The target was the ADP compounds hydrolase NudE from Gammaproteobacteria.

Target sequence: MKKHIPPEILDAKVVAKSRLFQIEALDLRFSNGEERIYERMKPSGRNAVMVVPVTENGDLLLVREYAAGTERYELGFPKGLIDPGETALEAANRELKEEIGFGAHQLFPLKEVVLAPSYFSSKMTLLLAQDLYPEKLEGDEPEPLELVRWPVAQAEELLSHVDFGEARSITALLLALRELSGR

Starting binder: SLSPREEKIYLRALEILINFFQERGLYNREKYRKAVKAAMEIAETGGDVEAIAEKHGVTGLEPETIEKIRELQ

Folding the sequences together gives this model.
Amino acid sequence: MKKHIPPEILDAKVVAKSRLFQIEALDLRFSNGEERIYERMKPSGRNAVMVVPVTENGDLLLVREYAAGTERYELGFPKGLIDPGETALEAANRELKEEIGFGAHQLFPLKEVVLAPSYFSSKMTLLLAQDLYPEKLEGDEPEPLELVRWPVAQAEELLSHVDFGEARSITALLLALRELSGR
Amino acid sequence: SLSPREEKIYLRALEILINFFQERGLYNREKYRKAVKAAMEIAETGGDVEAIAEKHGVTGLEPETIEKIRELQ
């Protein structure tokens, strides 16, 4: 088996900064002596959760939320950052209560994923949530999120829906469906 | 329904149990379901962690894992 030796970081410097974004340039020396400058989003140290909620009646619960990057109301699953001192399961249940007005007694980790590892270090834990119970927490969104119910039995139509294009939501759906089927 | 304190204990105990099984390649749906029941009773009653885990069929826990859960109480 071939073992990889990561490059040495000789220097790291913020080269561009706005309110929300910091671009870091890394001077790297690879194990063969080659030196390169790479760029990445400066690690924030915060990870995230995304939750696939399924009701007793076999409905997925989704939200529509405005995304500035696409300038569209994207259809997707509840998600958010993990707060300091919070675990992934705690964050998942809090986000559910804030965004859809339910907590869950069963929170099953599906997978920890990365979005764009070449330049973005944040990780997201995808979870399946079942045994939902009403409990609403106040959220901080500028407008109420639209709640969308979608039958699990019609998941193929969801996968084809033009509004359902976010890669992490698609991955979460597919993993949740696999788990629900027992495969 | 769980109080806020009980919910915190439940979710943290459940995560400890899930991580224990995943790290050892022992995790499956049946162990998950048993872990949920054990974590819920631990949170609701504050009882003996090892005894409650065994009651629900959560076996093979290392003393270190049991102690981590006890510390939540």
């Amino acid at each position: 088996m071939k073992k990889h030796i990561p490059p040495e970081i000789l220097d790291a410097k913020v080269v561009a900064k706005s309110r929300l974004f910091q671009i870091e340039a890394l001077d790297l020396r690879f194990s063969n002596g080659e030196e390169r400058i790479y760029e990445r989003m400066k690690p924030s140290g915060r990870n995230a959760v995304m939750v696939v909620p399924v009701t007793e009646n076999g409905d997925l619960l989704l939200v529509r939320e405005y995304a500035a990057g696409t300038e569209r109301y994207e259809l997707g699953f509840p998600k958010g950052l993990i707060d300091p001192g919070e675990t992934a399961l705690e964050a998942a249940n809090r986000e559910l209560k804030e965004e859809i007005g339910f907590g869950a007694h069963q929170l099953f980790p599906l997978k920890e994923v990365v979005l764009a590892p070449s330049y973005f270090s944040s990780k997201m834990t995808l979870l399946l949530a079942q045994d939902l119970y009403p409990e609403k927490l106040e959220g901080d969104e500028p407008e109420p999120l639209e709640l969308v119910r979608w039958p699990v039995a019609q998941a193929e139509e969801l996968l084809s829906h033009v509004d359902f294009g976010e890669a992490r939501s698609i991955t979460a759906l597919l993993l949740a469906l696999r788990e629900l089927s027992g495969r | 329904s769980l109080s806020p304190r009980e919910e915190k204990i439940y979710l943290r105990a459940l995560e400890i149990l899930i991580n224990f099984f995943q790290e050892r390649g022992l995790y499956n749906r049946e162990k998950y379901r048993k872990a949920v029941k054990a974590a819920m009773e631990i949170a609701e009653t504050g009882g003996d962690v090892e005894a409650i885990a065994e009651k629900h069929g959560v076996t093979g826990l290392e003393p270190e894992t049991i102690e981590k859960i006890r510390e939540l109480q």

All structures and outcomes here were predicted by computation, and none was measured in the lab.

The first design made the substitution E15D in helix 1 of the starting binder, where E15 had lain against target T87 and L89, hydrogen bonding to T87 and the L89 backbone. With E15D in the binder, predicted affinity rose. The shorter aspartate kept the negative charge but only rested against T87, so the contacts did not explain the gain. This design became the template, meaning the best so far and the basis for the next substitutions.

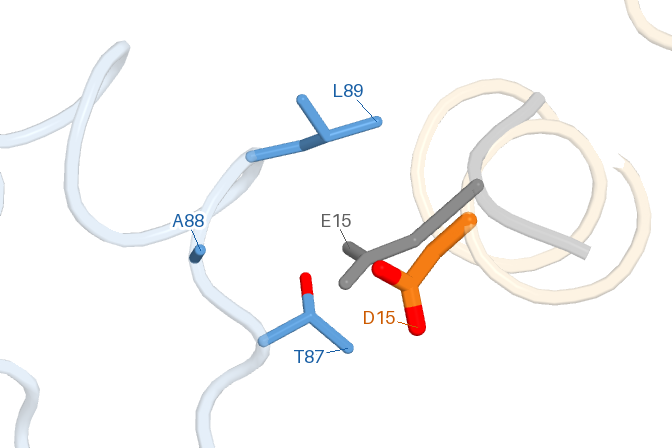
E15D beside target T87, A88 and L89, with the old side chain gray, the new one orange and target residues blue. These views use one predicted model apiece and draw its polar contacts as dashes; the text goes by what most predictions agree on, which may be fewer bonds.

Q22R changed a helix 1 glutamine that had no lasting contact with the target. The prediction was a probable wash. The arginine reached target P109, but a proline offers no charge to pair with, which may be why this added little. The template kept Q22.

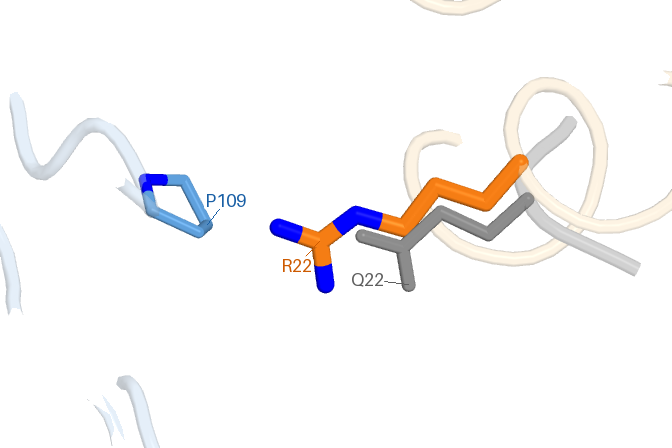
Q22R near target P109.

Next came E7Y+I18M+Y27T. Binder E7 had hydrogen bonded to target N93 and Y133 and formed a salt bridge with K97, close to the like-charged E135. Binder I18 had rested on target P109, and the loop residue Y27 had grazed target F108 and P109. Against the template, the computed outcome was a large loss. No reliable bound arrangement emerged. Losing the glutamate's polar network was a plausible cause, though the other substitutions could have contributed.

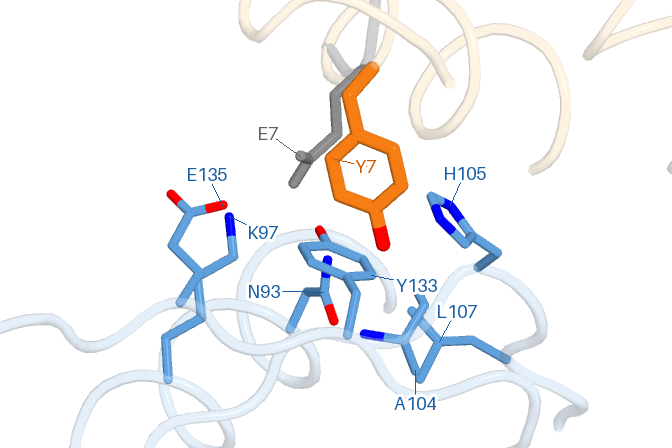
E7Y overlaid on the template's pose, near target N93, K97, Y133 and E135.

E7N+R12Y+Y32H replaced the same glutamate, along with binder R12, which had formed a salt bridge with target E90 and a hydrogen bond to the G85 backbone. In helix 2, Y32 had lain against target L107 and F108, bonding to the L107 backbone. When these substitutions went in, predicted affinity fell sharply, and the binder could not be placed with confidence. Neutral side chains cannot preserve the salt bridges to target K97 and E90, which may have mattered.

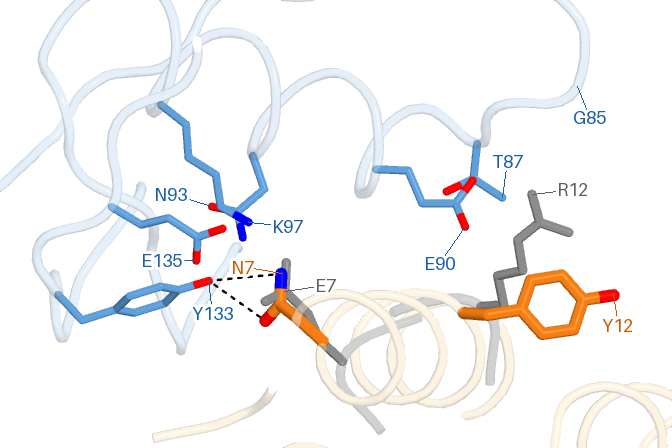
E7N and R12Y with target G85, E90, N93, K97 and Y133.

In E7Q+L11R+Y27T+R29Y, binder E7 and Y27 changed again, together with L11, which had leaned on target E90, and R29, which had paired with target E179 and touched G182. The modelled verdict was a probable severe impairment. There was no trustworthy complex to inspect, and with both interface helices and their connecting loop altered, no single substitution could be blamed.

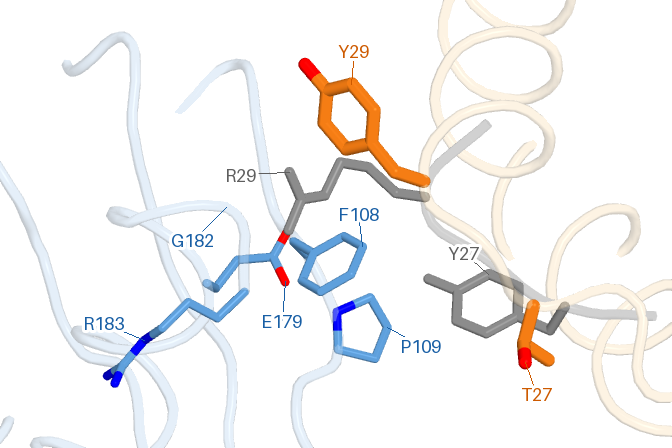
R29Y and Y27T overlaid on the template's pose, near target F108, P109, E179 and G182.

E7I+L11A+D15S+R29H replaced the binder's charged partners for target K97 and E179, plus the leucine against target E90 and the aspartate against target T87. The predicted binding outcome, relative to the template, was a heavy loss, with no dependable bound structure. Removing charge pairs while shrinking side chains on helix 1 may have left too little to hold the binder in place.

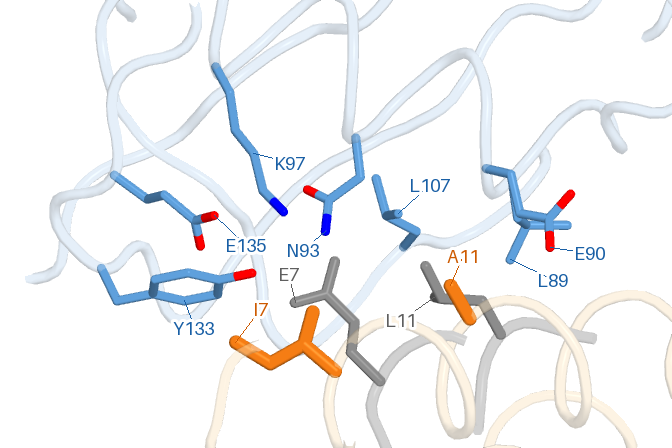
E7I and L11A with target L89, E90, N93, K97 and Y133.

Y32N+E62D exchanged the tyrosine on target L107 and F108, and a binder loop glutamate with no regular target partner. With this pair in the binder, computed affinity dropped. N32 still touched target F108, as binder R33 now did, but the packing and backbone hydrogen bond at target L107 were gone. That seemed the likelier cause, since binder D62 made no stable contact either.

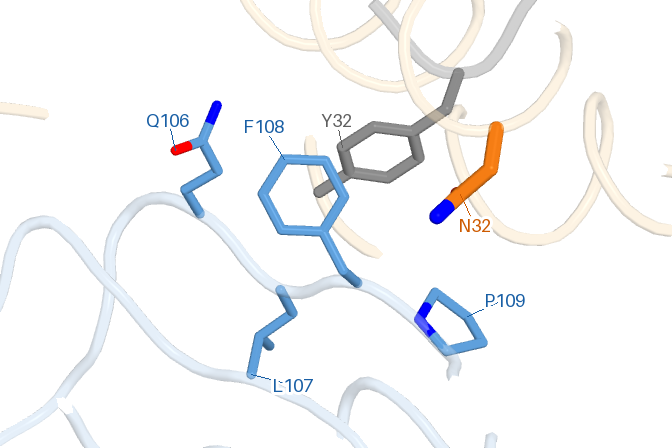
Y32N beside target Q106, L107, F108 and P109.

R29Y+R33K altered helix 2, where R29 had contacted target E179 and G182 and R33 had no consistent partner in the template. The prediction for this pair was a probable improvement. Y29 gave up the salt bridge, settled against target F108 and R183, and hydrogen bonded to R183, while binder K33 stayed unengaged. Aromatic packing may have helped, although the tyrosine was not tested alone. Both substitutions entered the template.

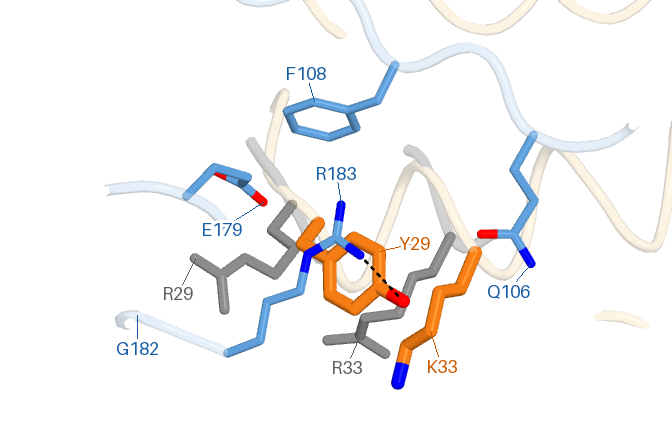
R29Y and R33K with target Q106, F108, E179 and R183.

Q22R was then tried on this new template, in which Q22 still lacked a persistent target contact. The computed binding outcome was a wash. The arginine only brushed target P109, again suggesting a peripheral position, and the template stayed as it was.

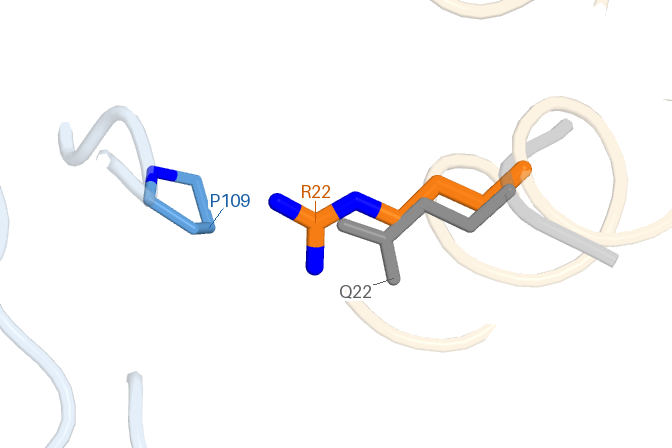
Q22R alongside target P109.

Y27L+Y29R+Y32N+E62D replaced the binder tyrosines gathered around target F108 and repeated the loop substitution at 62. Y29 had also bonded to target R183, and Y32 to the target L107 backbone. When the set went in, predicted affinity increased, and the design became the template.

L27 covered target F108 and P109. The restored R29 lay along target F108 and E179, hydrogen bonding to Q130 and the E179 backbone. N32 touched target F108 and bonded to Q106 and the L107 backbone. Elsewhere, binder K33 reached target Q106, and binder E7 lost its hydrogen bonds to target N93 and Y133. Y32N+E62D had been unfavorable earlier, so the small amide may need suitable neighbors to reach the target strand.

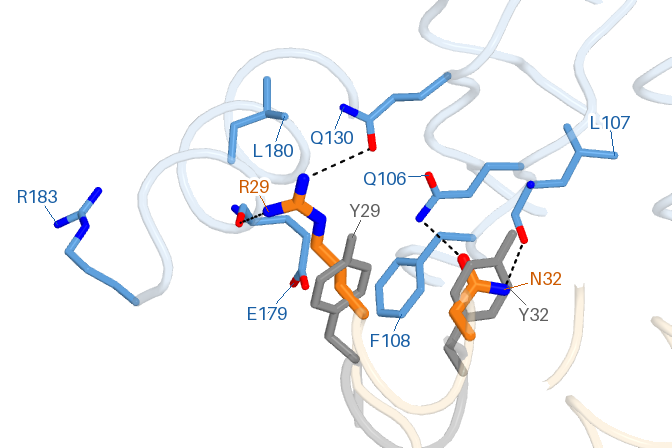
Y29R and Y32N with target Q106, L107, F108, Q130 and E179.

R12D+I18L+L27M+R29W changed the binder arginine paired with target E90 and the side chains contacting target P109, F108, Q130 and E179. On the target, this was modelled as a probable major impairment, with no convincing placement. An aspartate facing target E90 could be repelled, and tryptophan could hardly reproduce the bonding of binder R29, but these effects were not separated.

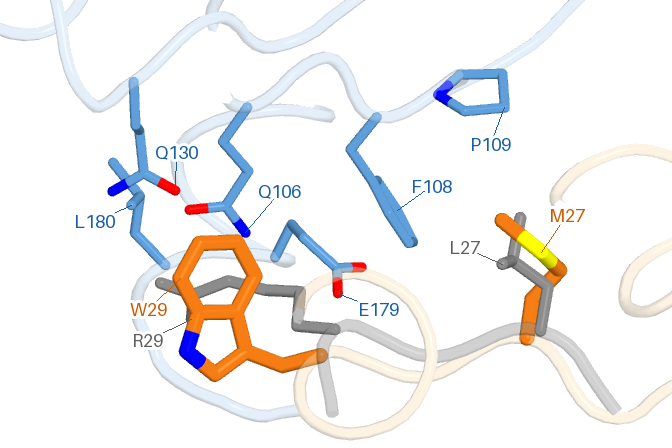
R29W and L27M overlaid on the template's pose, near target F108, P109, Q130 and E179.

K8R+L14K+R29L followed. Binder K8 had skimmed target E90, L14 had sat against target L89, and R29 had bonded to target Q130 and the E179 backbone. Compared with the template, the predicted result was a large loss, leaving the bound geometry uncertain. Putting a charge against a leucine and removing the arginine's hydrogen bonds were both plausible costs.

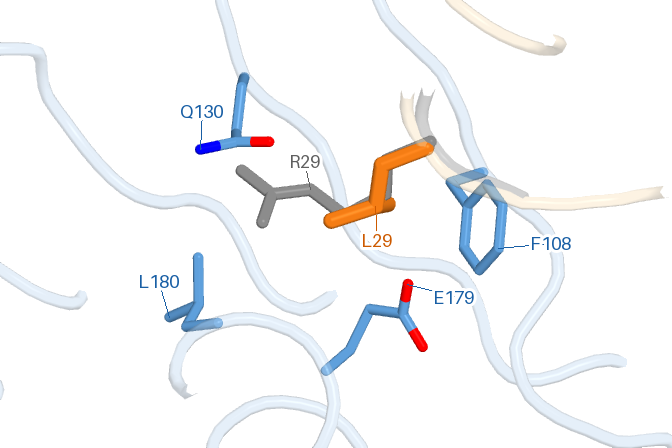
R29L overlaid on the template's pose, near target F108, Q130, E179 and L180.

L11I swapped the leucine resting on target E90 for its isomer. With that substitution in the binder, predicted affinity fell. I11 touched target L89 and E90, and binder E7 regained its bond to target Y133, but binder D15 lost the contact it had by then made with target L89, and binder K33 left target Q106. Branching nearer the backbone may have shifted how the binder sat.

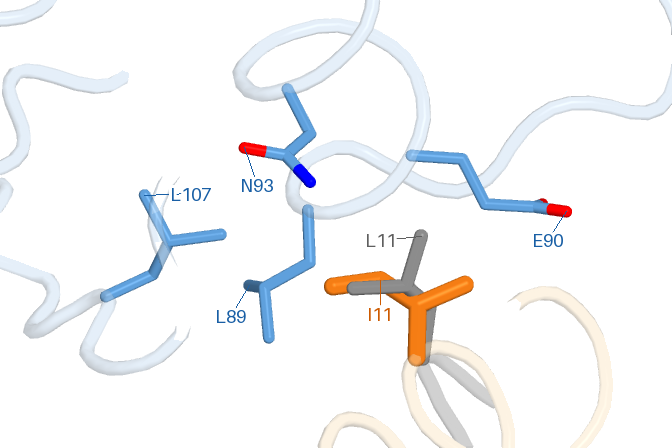
L11I among target L89, E90, N93 and L107.

In R12G+Q22L+N28W, the outgoing arginine had held target E90 and the G85 backbone, while binder Q22 and N28 had only glancing contact with target P109 and F108, respectively. The computed verdict was a probable steep decline in binding, and no credible complex resulted. Glycine removes the salt bridge and tends to destabilize helices, making R12G a reasonable but unproven suspect.

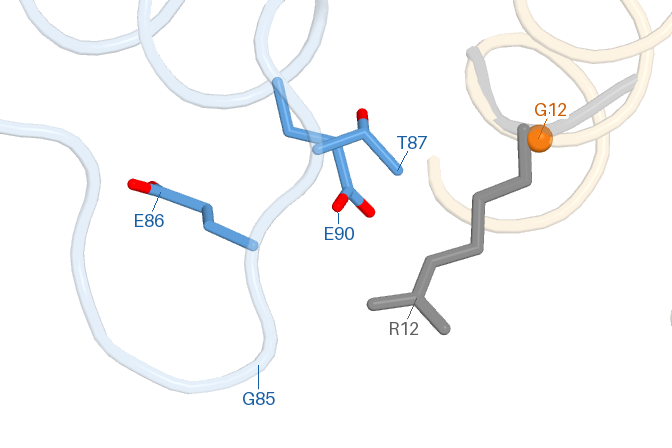
R12G overlaid on the template's pose, near target G85, E86, T87 and E90.

Y10F+Q22R+I52V involved a tyrosine that had hydrogen bonded to the target H105 backbone, the glutamine at the edge of target P109, and a helix 3 isoleucine without a regular target contact. The predicted binding outcome against the template was a gain, and all three were carried forward. F10, lacking the hydroxyl, lay against target H105, while R22 just grazed target P109 and V52 stayed off the interface. Q22R alone had been neutral twice, so ring packing or an internal effect of I52V seemed likelier explanations, though neither was isolated.

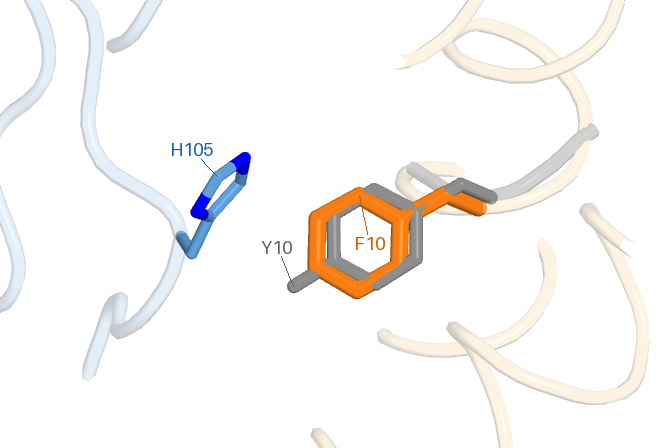
Y10F beside target H105.

V36I added a methylene group to a helix 2 valine that had nestled against target H105 and Q106. When it went into the binder, predicted affinity fell steeply, and no reliable binding mode remained. As this was the only substitution, a reasonable inference was that the site had no room for a larger side chain.

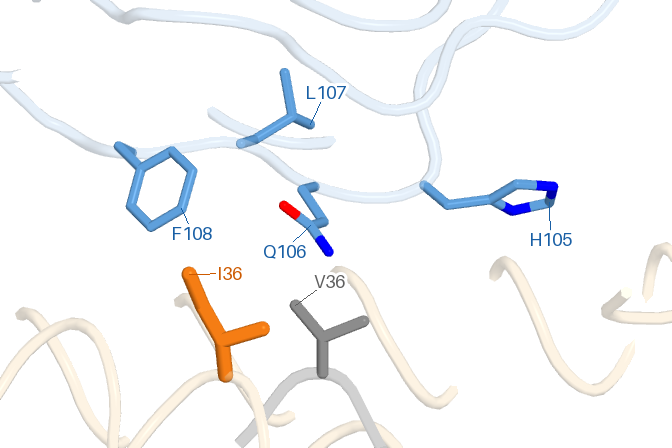
V36I with target H105, Q106, L107 and F108.

K8D+L11W+N28K+K33P replaced binder K8 and L11 beside target E90, N28 at the fringe of target F108, and K33 on target Q106. The prediction was a probable severe impairment, without a dependable structure. Charge repulsion from the aspartate, crowding by tryptophan and a proline disturbing helix 2 could each have played a part.

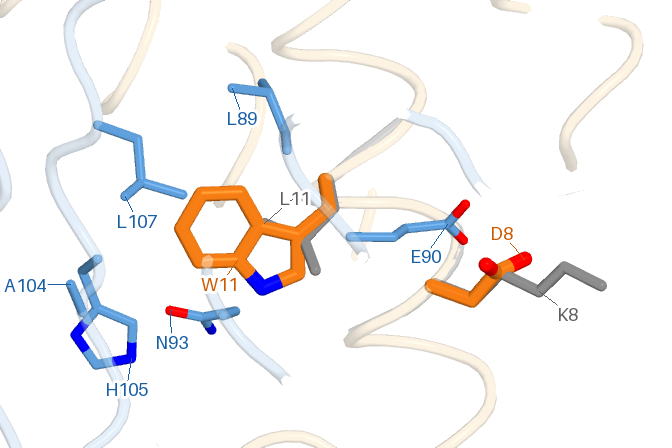
L11W and K8D overlaid on the template's pose, near target L89, E90, N93 and H105.

The best design overall was the template reached with Y10F+Q22R+I52V. Relative to the start it carried Y10F+E15D+Q22R+Y27L+Y32N+R33K+I52V+E62D, and it was predicted to bind far better, with a confidently modelled interface.

Final binder: SLSPREEKIFLRALDILINFFRERGLLNREKNKKAVKAAMEIAETGGDVEAVAEKHGVTGLDPETIEKIRELQ

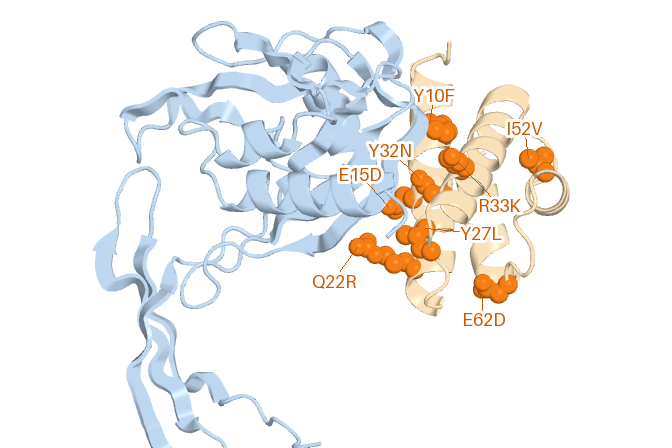
The final complex, with the target pale blue, the binder pale orange and side chains that differ from the start as orange spheres.

For this target, the predictions favored a binder that met the helix bearing L89, E90 and K97 with complementary charges and aliphatic packing. That meant glutamate at binder position 7 for target K97, arginine at 12 for target E90 and the G85 backbone, leucines at 11 and 14, and aspartate over glutamate at 15. Every design that replaced binder E7 or R12 fared much worse, although each carried other substitutions too.

Along the target strand from H105 to P109, the predictions favored close nonpolar contact supported by hydrogen bonds. Binder F10, V36 and M40 gathered around target H105, while binder I18 and L27 covered the target's F108 and P109 end. Arginine at binder position 29 bonded to target Q130, and asparagine at 32 to the target L107 backbone, though that asparagine was accepted only with neighboring changes.

The clearest things to avoid were isoleucine at binder position 36 and, less severely, at 11, since each lowered predicted binding by itself. Evidence from combined substitutions also argued, less firmly, against removing the helix 1 salt bridges, placing a charge against target L89, or putting proline into helix 2.